# Reading a Minibinder Interface, Change by Change

Target, a DUF3800 domain-containing protein from Pseudonocardiaceae: MTVHAFVDESRRNDTYLLAVAVIQPQDLTRLRKHLRGLLLPGQRELRFHKEKPARRRLLLASVVKFDFRVDVYRSGCRSSEEAARQKCLARATGDLLDLRMGRLVLDSRSGRDRIDQLTIQRVLADRPRRDEVAYEHWDSTSEPLLWTADLAAWCFGAGGDWARRAAPVLGAVIDVK

Starting design, a 63-residue minibinder: MLSEADKAWIRLNAPPNRAYTDPDASEAEIHALVMVKMAFRGLSEEEAEEAFRLVMEIKRELQ

The predicted pose of the binder on its target:
Amino acid sequence: MTVHAFVDESRRNDTYLLAVAVIQPQDLTRLRKHLRGLLLPGQRELRFHKEKPARRRLLLASVVKFDFRVDVYRSGCRSSEEAARQKCLARATGDLLDLRMGRLVLDSRSGRDRIDQLTIQRVLADRPRRDEVAYEHWDSTSEPLLWTADLAAWCFGAGGDWARRAAPVLGAVIDVK
Amino acid sequence: MLSEADKAWIRLNAPPNRAYTDPDASEAEIHALVMVKMAFRGLSEEEAEEAFRLVMEIKRELQ
């Protein structure tokens, strides 16, 4: 069994969150189609924090019916947000390799994709199946599956009723030192 | 019948699932959620019931 992973970030005060949506390959096309169908006219991507509360509730009710999970990697980021990200990404990459991940997709960040690539390459360097894993950066308007990580990260960070509504797709919470 | 791949996914995905591990979640709520998720994956009602039984077995083992 293999999985594909879709990564997005969130920050709440001094806490960095890296959200990792873990999806079976057989579900990718159906979920992409569904997510694109949720867009309003003129909208090119879902940005959960920009939606009104009533629409957030509708989006959640729809998305949580799909069978995937979002794991959250959490680290303090007071001194450096980038350091927190790279620690979370390194830990997540290792965990996903243990799950036999075939493809890792990250939301592209202007001028920073190289840092992510170096971190992933470092984790892969001593793994026997390093050449069996694809890792890619995509613009979020081009890969709707990234929106599932965005949605879950926001809901987890917001807590309360939002986290309860997202619970059907929320998985592990991992504190990274 | 659930495939071995479907069973493997359930065994991976169910233990951390917040809706399944919530101590306040009823068996009926978990059943409804599993049935909906398996239907969206294209599984039959019979396969979805089998998935539900596996989820409940996993939940029992975690307690």

The site on the target includes a nonpolar patch (Met1, Val3, Val22, Leu99), a polar cluster (Gln24, Gln26, Asp27, Arg30), the stretch from Val64 to Arg69, and the segment from Ala167 to Ala172. The binder meets it with two helices and the loop between them.

Every structure and outcome here is a computed prediction, unverified by measurement. Each design is compared with the incumbent, the best binder so far.

## 1. L33F+F40L

Is the L33F+F40L variant predicted to bind the target worse?

Result: Yes, far worse. In the binder's second helix, Leu33 rests on target Pro168 and Phe40 on target Lys65 and Phe66. With the first enlarged and the second shrunk, the model finds no reliable pose, and we cannot tell which change is responsible.

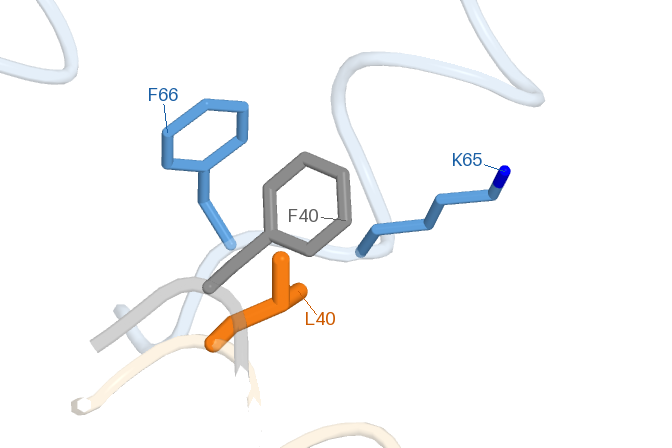
F40L beside target Lys65 and Phe66, with the old side chain gray, the new one orange and target residues blue. Each close-up shows one of several predicted models, with close polar atoms joined by dashes; the description keeps to bonds found in a majority of the models.

## 2. M38L

Would M38L make the binder better?

Result: Probably not; it looks worse. Met38, in the binder's second helix, lies against target Asp67, which the shorter, branched leucine only grazes. Binder Lys37 also loses hydrogen bonds to the backbone of target Val64 and Phe66, and binder Arg41 its bond to target Gln24. A small change seems to unsettle its neighbors.

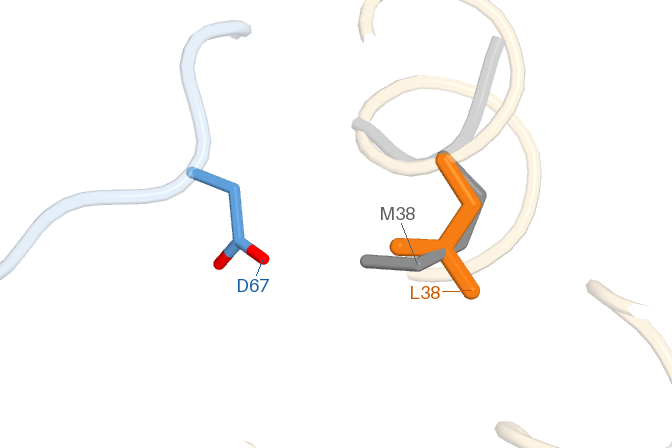
M38L beside target Asp67.

## 3. P16Q

A quick check on P16Q: predicted gain, loss, or wash?

Result: A wash. Pro16, in the binder's first helix, touches target Arg69, Gly171 and Ala172. Glutamine keeps only Arg69, and binder Asn13 loses its hydrogen bond to target Asp67. Those contacts appear dispensable, and the starting design remains the incumbent.

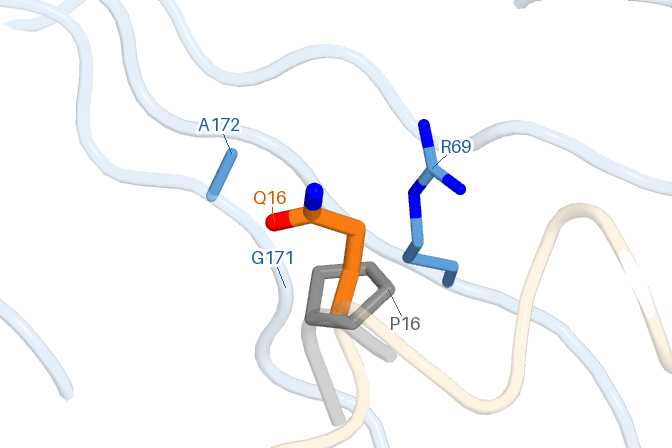
P16Q with target Arg69, Gly171 and Ala172.

## 4. R18Q+R41M

Is the R18Q+R41M variant expected to be a stronger binder?

Result: No, a far weaker one. Arg18, in the binder's loop, lies on target Ala167 and Leu170 and hydrogen-bonds to the backbone of Leu170 and Gly171. Arg41, in its second helix, forms salt bridges with target Asp27 and Asp67. Both positive charges go and no dependable pose emerges; either change could be the cause.

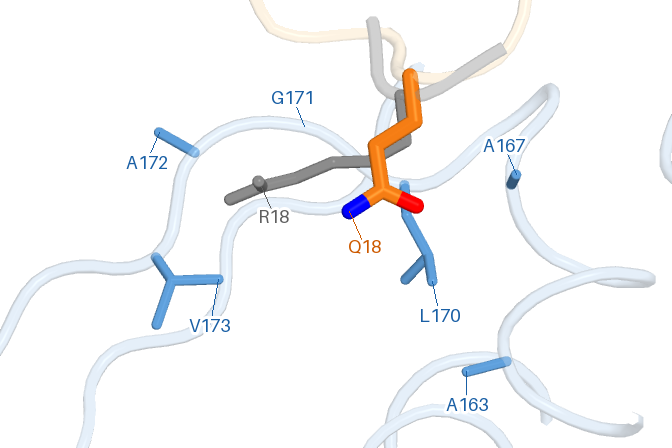
R18Q laid onto the earlier pose, near target Ala167, Leu170 and Gly171.

## 5. R18W+A19P

What is the expected binding outcome of R18W+A19P?

Result: Probably greatly diminished binding. The binder's Arg18 and Ala19 pair backbone to backbone with target Leu170 and Ala167. Tryptophan brings a rigid ring, while proline restricts the chain and has no amide hydrogen to donate. Either might spoil the pairing, but the model offers no trustworthy complex to inspect.

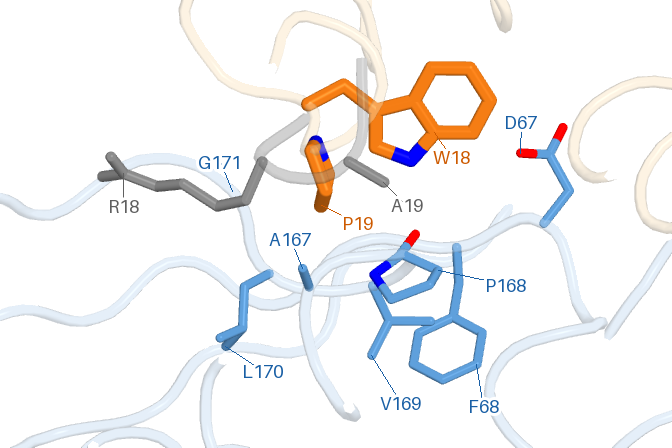
R18W+A19P laid onto the earlier pose, beside target Ala167 through Gly171.

## 6. A8Y+R18G

Is A8Y+R18G going to bind worse in the model?

Result: Yes, much worse. In the binder's first helix, Ala8 hardly reaches target Met1, whereas tyrosine packs on it and hydrogen-bonds to the backbone of target Leu99. But Gly18 gives up the arginine's hold on target Leu170 and Gly171, and binder Trp9 and Leu12 slip off Met1. The losses plausibly outweigh the new contacts.

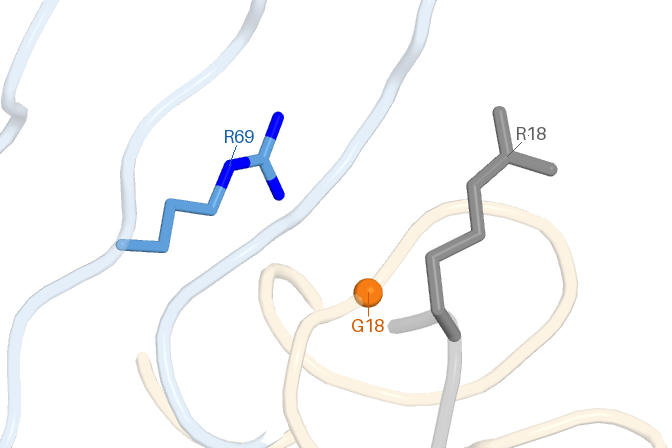
R18G near target Arg69, with the old binder laid onto the new pose.

## 7. L33D+F40L

Would L33D+F40L improve the binder?

Result: Probably not; it looks far worse. Aspartate puts a charge where binder Leu33 meets the nonpolar ring of target Pro168, a likely mismatch. Leucine again replaces the binder's aromatic ring beside target Phe66. The model cannot settle on a pose, and neither change is isolated.

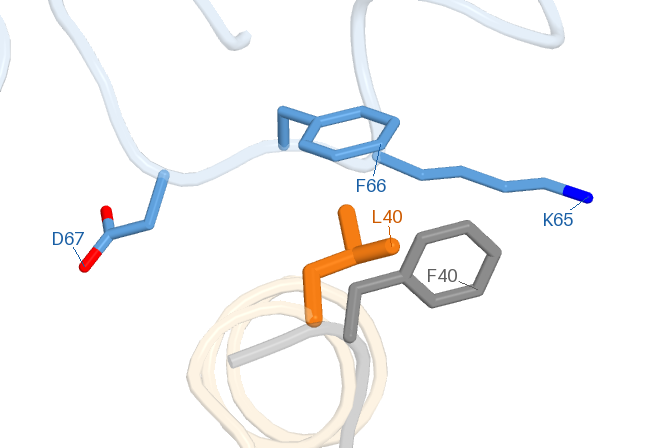
F40L laid onto the earlier pose, near target Lys65, Phe66 and Asp67.

## 8. R18M+K37M

What does the model make of R18M+K37M: gain, loss, or wash?

Result: A large loss. Lys37, in the binder's second helix, hydrogen-bonds to the backbone of target Val64, Phe66 and Pro168, much as binder Arg18 does to target Gly171. Methionine offers length but no hydrogen-bond donor in its side chain, which may explain why no convincing pose remains.

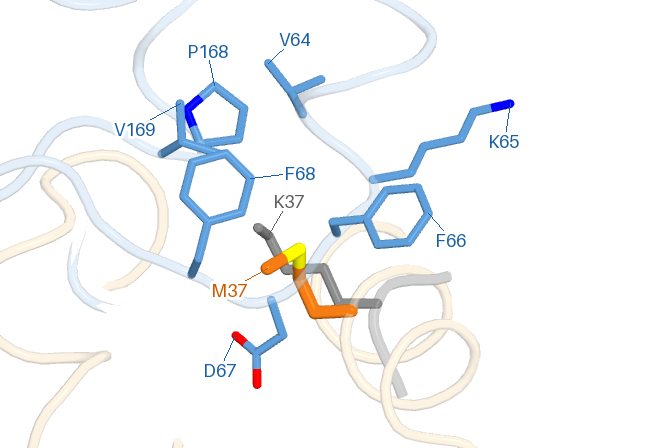
K37M laid onto the earlier pose, among target Val64, Phe66, Asp67 and Pro168.

## 9. A8F+M38R

Is A8F+M38R predicted to bind more strongly?

Result: No, far more weakly. Phenylalanine adds bulk to the binder near target Met1, and arginine replaces the methionine lying on target Asp67. Opposite charges might seem a natural match, yet the model cannot place this binder with confidence. The old contacts do not explain why.

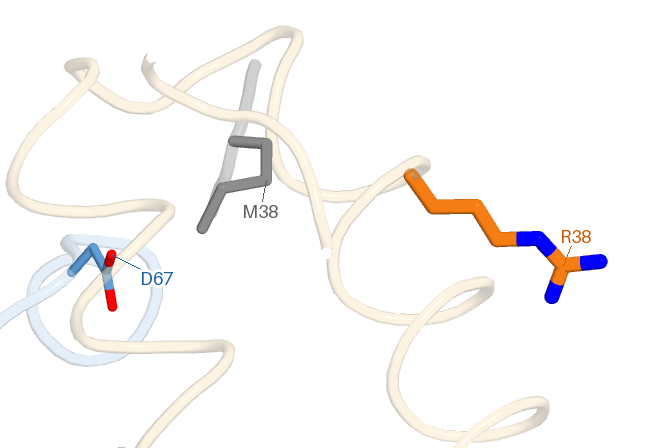
M38R laid onto the earlier pose, beside target Asp67.

## 10. R41V

What should we expect of binding with R41V?

Result: Probably a steep decline. Binder Arg41 hydrogen-bonds to target Gln24 and pairs with target Asp27 and Asp67. Valine is short and uncharged, and no reliable pose survives. This change stands alone, so position 41 itself matters, most likely for its reach and charge.

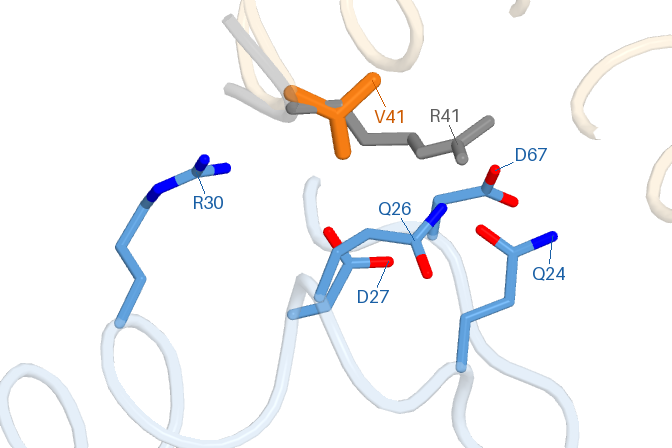
R41V with target Gln24, Asp27, Arg30 and Asp67.

## 11. N17T

Is the N17T variant predicted to bind worse?

Result: Yes, far worse. Asn17, in the binder's loop, hydrogen-bonds to the backbone of target Pro168. Threonine merely brushes the nearby target residues, and binder Lys37 loses its bonds to target Val64 and Phe66. Polarity alone seems insufficient; asparagine's shape may help seat both loop and helix.

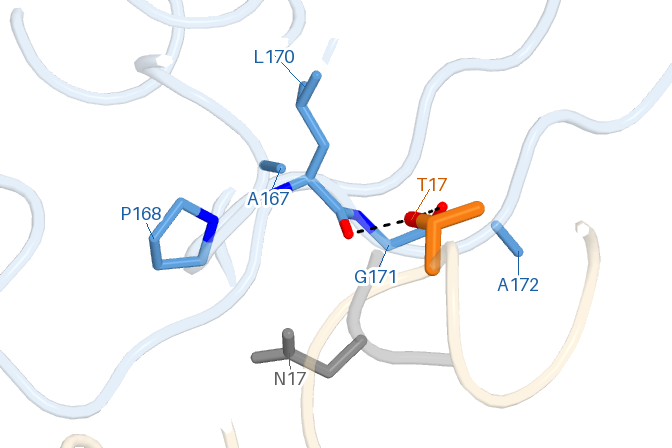
N17T near target Ala167, Pro168, Leu170 and Gly171.

## 12. R41K

Would R41K make for a better binder?

Result: Probably, yes. The binder's lysine keeps the hydrogen bond to target Gln24 and the salt bridges to target Asp27 and Asp67, while a backbone hydrogen bond to target Arg30 disappears. The retained charge likely explains why lysine is tolerated, but the contacts do not explain the gain. This design becomes the incumbent.

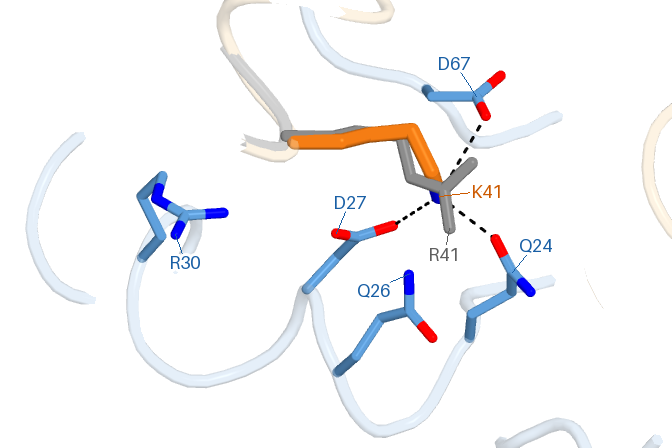
R41K with target Gln24, Asp27, Arg30 and Asp67.

## 13. L33P+K37F

Is L33P+K37F a predicted gain, loss, or wash?

Result: A heavy loss. Binder Leu33 and Lys37 both touch target Pro168. Proline tends to disrupt a helix, and phenylalanine cannot supply lysine's hydrogen bonds to the target backbone. Either could account for the lack of a credible pose.

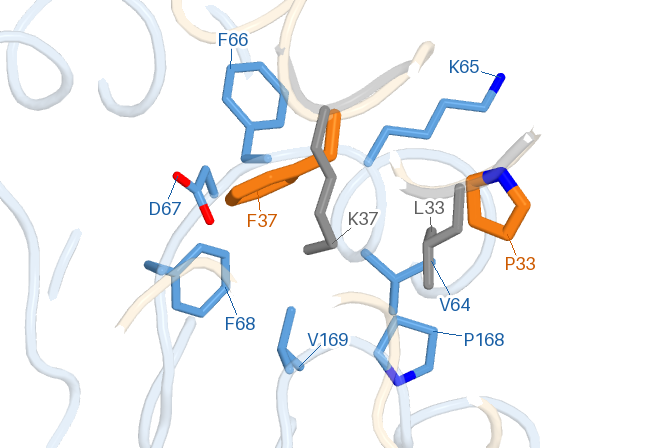
L33P+K37F laid onto the earlier pose, near target Val64, Phe66, Asp67 and Pro168.

## 14. W9D

Is the W9D variant a stronger binder in the model?

Result: No, a much weaker one. Trp9, in the binder's first helix, covers target Met1, Val3, Val22, Gln24 and Phe68 and hydrogen-bonds to Asp67. Aspartate finds hydrogen bonds to target Gln24 and Gln26, but abandons the nonpolar surface and sits close to target Asp27 and Asp67. Lost burial and charge repulsion probably both contribute.

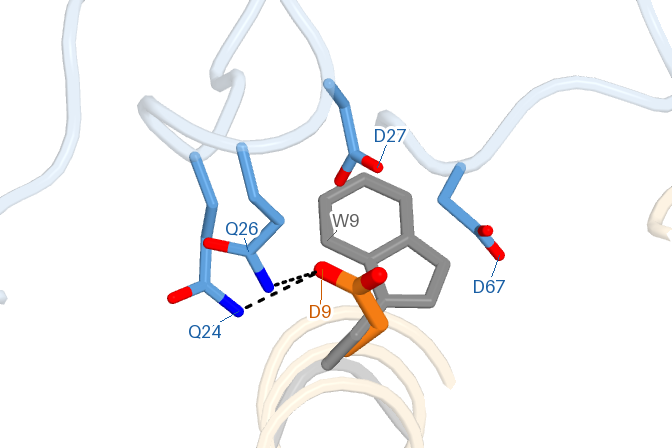
W9D near target Gln24, Gln26, Asp27 and Asp67, with the old binder laid onto the new pose.

## 15. N13F+K41N

What is the expected outcome for N13F+K41N?

Result: Probably sharply diminished binding. In the binder's first helix, Phe13 adds target Phe68 to the Arg69 contact that asparagine makes, but binder Trp9 loses Phe68. Binder Asn41 hydrogen-bonds to target Arg30 and the Lys65 backbone, giving up lysine's salt bridges. That lost charge is a plausible culprit, though not an isolated one.

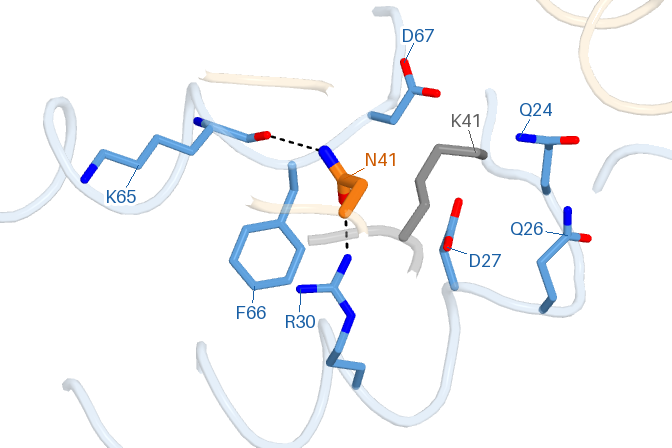
K41N with target Asp27, Arg30, Lys65 and Asp67.

## 16. L33V+F40L

Is L33V+F40L going to bind worse, by prediction?

Result: Yes, worse. Binder Leu40 keeps phenylalanine's contacts with target Lys65 and Phe66, but the shorter Val33 scarcely reaches target Pro168. Binder Lys37 and Met38 also lose packing on target Lys65 and Asp67, respectively. This hints that position 33 needs leucine's reach, although F40L accompanies every change tried there.

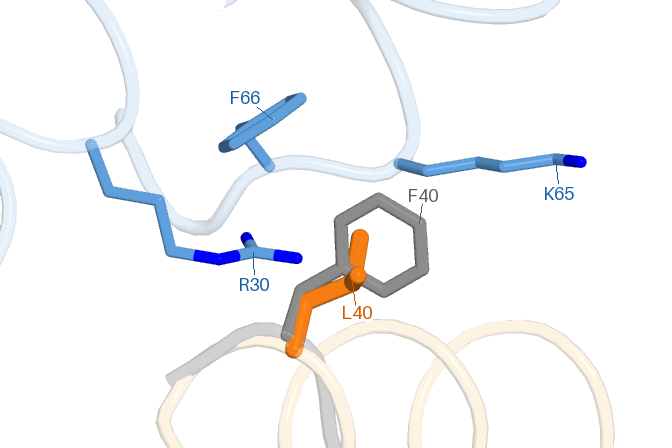
F40L with target Arg30, Lys65 and Phe66.

## 17. D6N+P16Q

Would D6N+P16Q make the binder better?

Result: Probably, yes. In the binder's first helix, Asp6 hydrogen-bonds to target Gln26; asparagine keeps that bond, adds target Gln24, and removes a negative charge from this partly acidic site. Binder Gln16 touches target Arg69 and Gly171 but drops proline's contact with Ala172. P16Q alone was neutral in an earlier background, which points to D6N without proving it. Both changes join the incumbent.

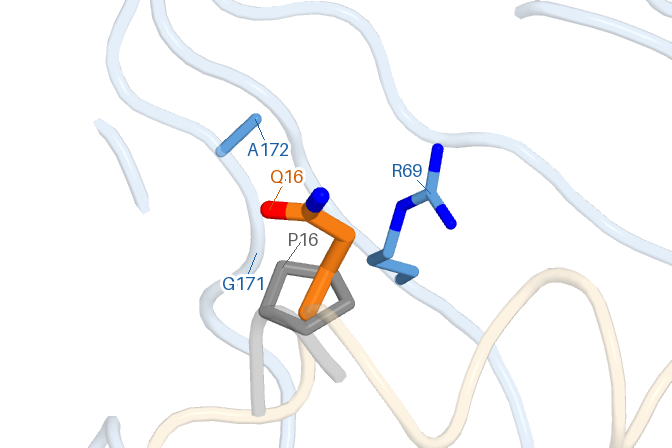
P16Q with target Arg69, Gly171 and Ala172.

## 18. L12W+F40N

A quick check on L12W+F40N: expected gain, loss, or wash?

Result: A gain. In the binder's first helix, Trp12 keeps leucine's contacts with target Met1 and Leu99 and extends its packing to Val22 and Arg69. Binder Asn40 still touches target Phe66 and trades packing on Lys65 for a hydrogen bond to its backbone. Binder Lys37 now packs on target Phe66 but loses its bonds to the Val64 and Phe66 backbone. Broader burial or the new bond may be responsible, and both changes are carried forward.

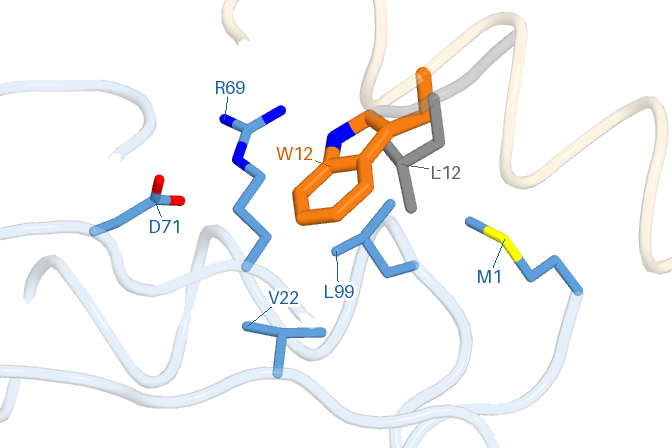
L12W among target Met1, Val22, Arg69 and Leu99.

## 19. R18K+K41L

Is the R18K+K41L variant predicted to be a stronger binder?

Result: No, a weaker one. Binder Lys18 keeps arginine's charge but loses its hydrogen bonds to target Leu170 and Gly171, and binder Ala19 unpairs from target Ala167. Binder Leu41 still lies on target Asp27 and Asp67 but cannot form salt bridges. Binder Lys37 picks one up with Asp67, perhaps cushioning the loss. The incumbent stands.

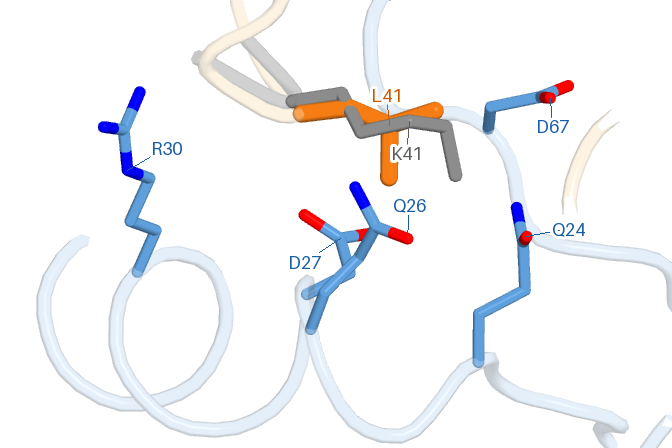
K41L with target Gln24, Gln26, Asp27 and Asp67.

## What the target wants

The best design is number 18, carrying D6N+L12W+P16Q+F40N+R41K, and it is predicted to bind far better than the start, with a confidently modelled interface.

Final sequence: MLSEANKAWIRWNAPQNRAYTDPDASEAEIHALVMVKMANKGLSEEEAEEAFRLVMEIKRELQ

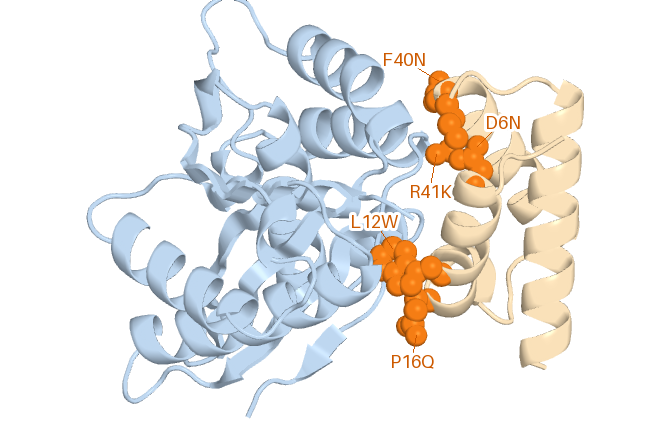
The final complex, with the target pale blue, the binder pale orange and the side chains that differ from the start as orange spheres.

In the binder's first helix, the predictions favor large aromatics over the target's Met1 and Val22 patch: Trp9 and, on the evidence of a paired change, Trp12. A neutral amide at position 6 seems to suit target Gln24 and Gln26, while position 16 accepts proline or glutamine.

In the loop, they favor Asn17, Arg18 and Ala19, which fasten to the target backbone between Ala167 and Gly171. Every design replacing Arg18 fares worse, though each carries another change too.

In the second helix, they favor a long, positive side chain at position 41, preferably lysine, facing target Asp27 and Asp67. Met38 is preferred to leucine against Asp67. Less certainly, they favor Leu33 on target Pro168, and Lys37 and Asn40 as hydrogen-bond partners for the target backbone.

The predictions argue against an acid at binder position 9, an uncharged residue at 41, and changes that loosen the loop, even ones as mild as threonine for Asn17.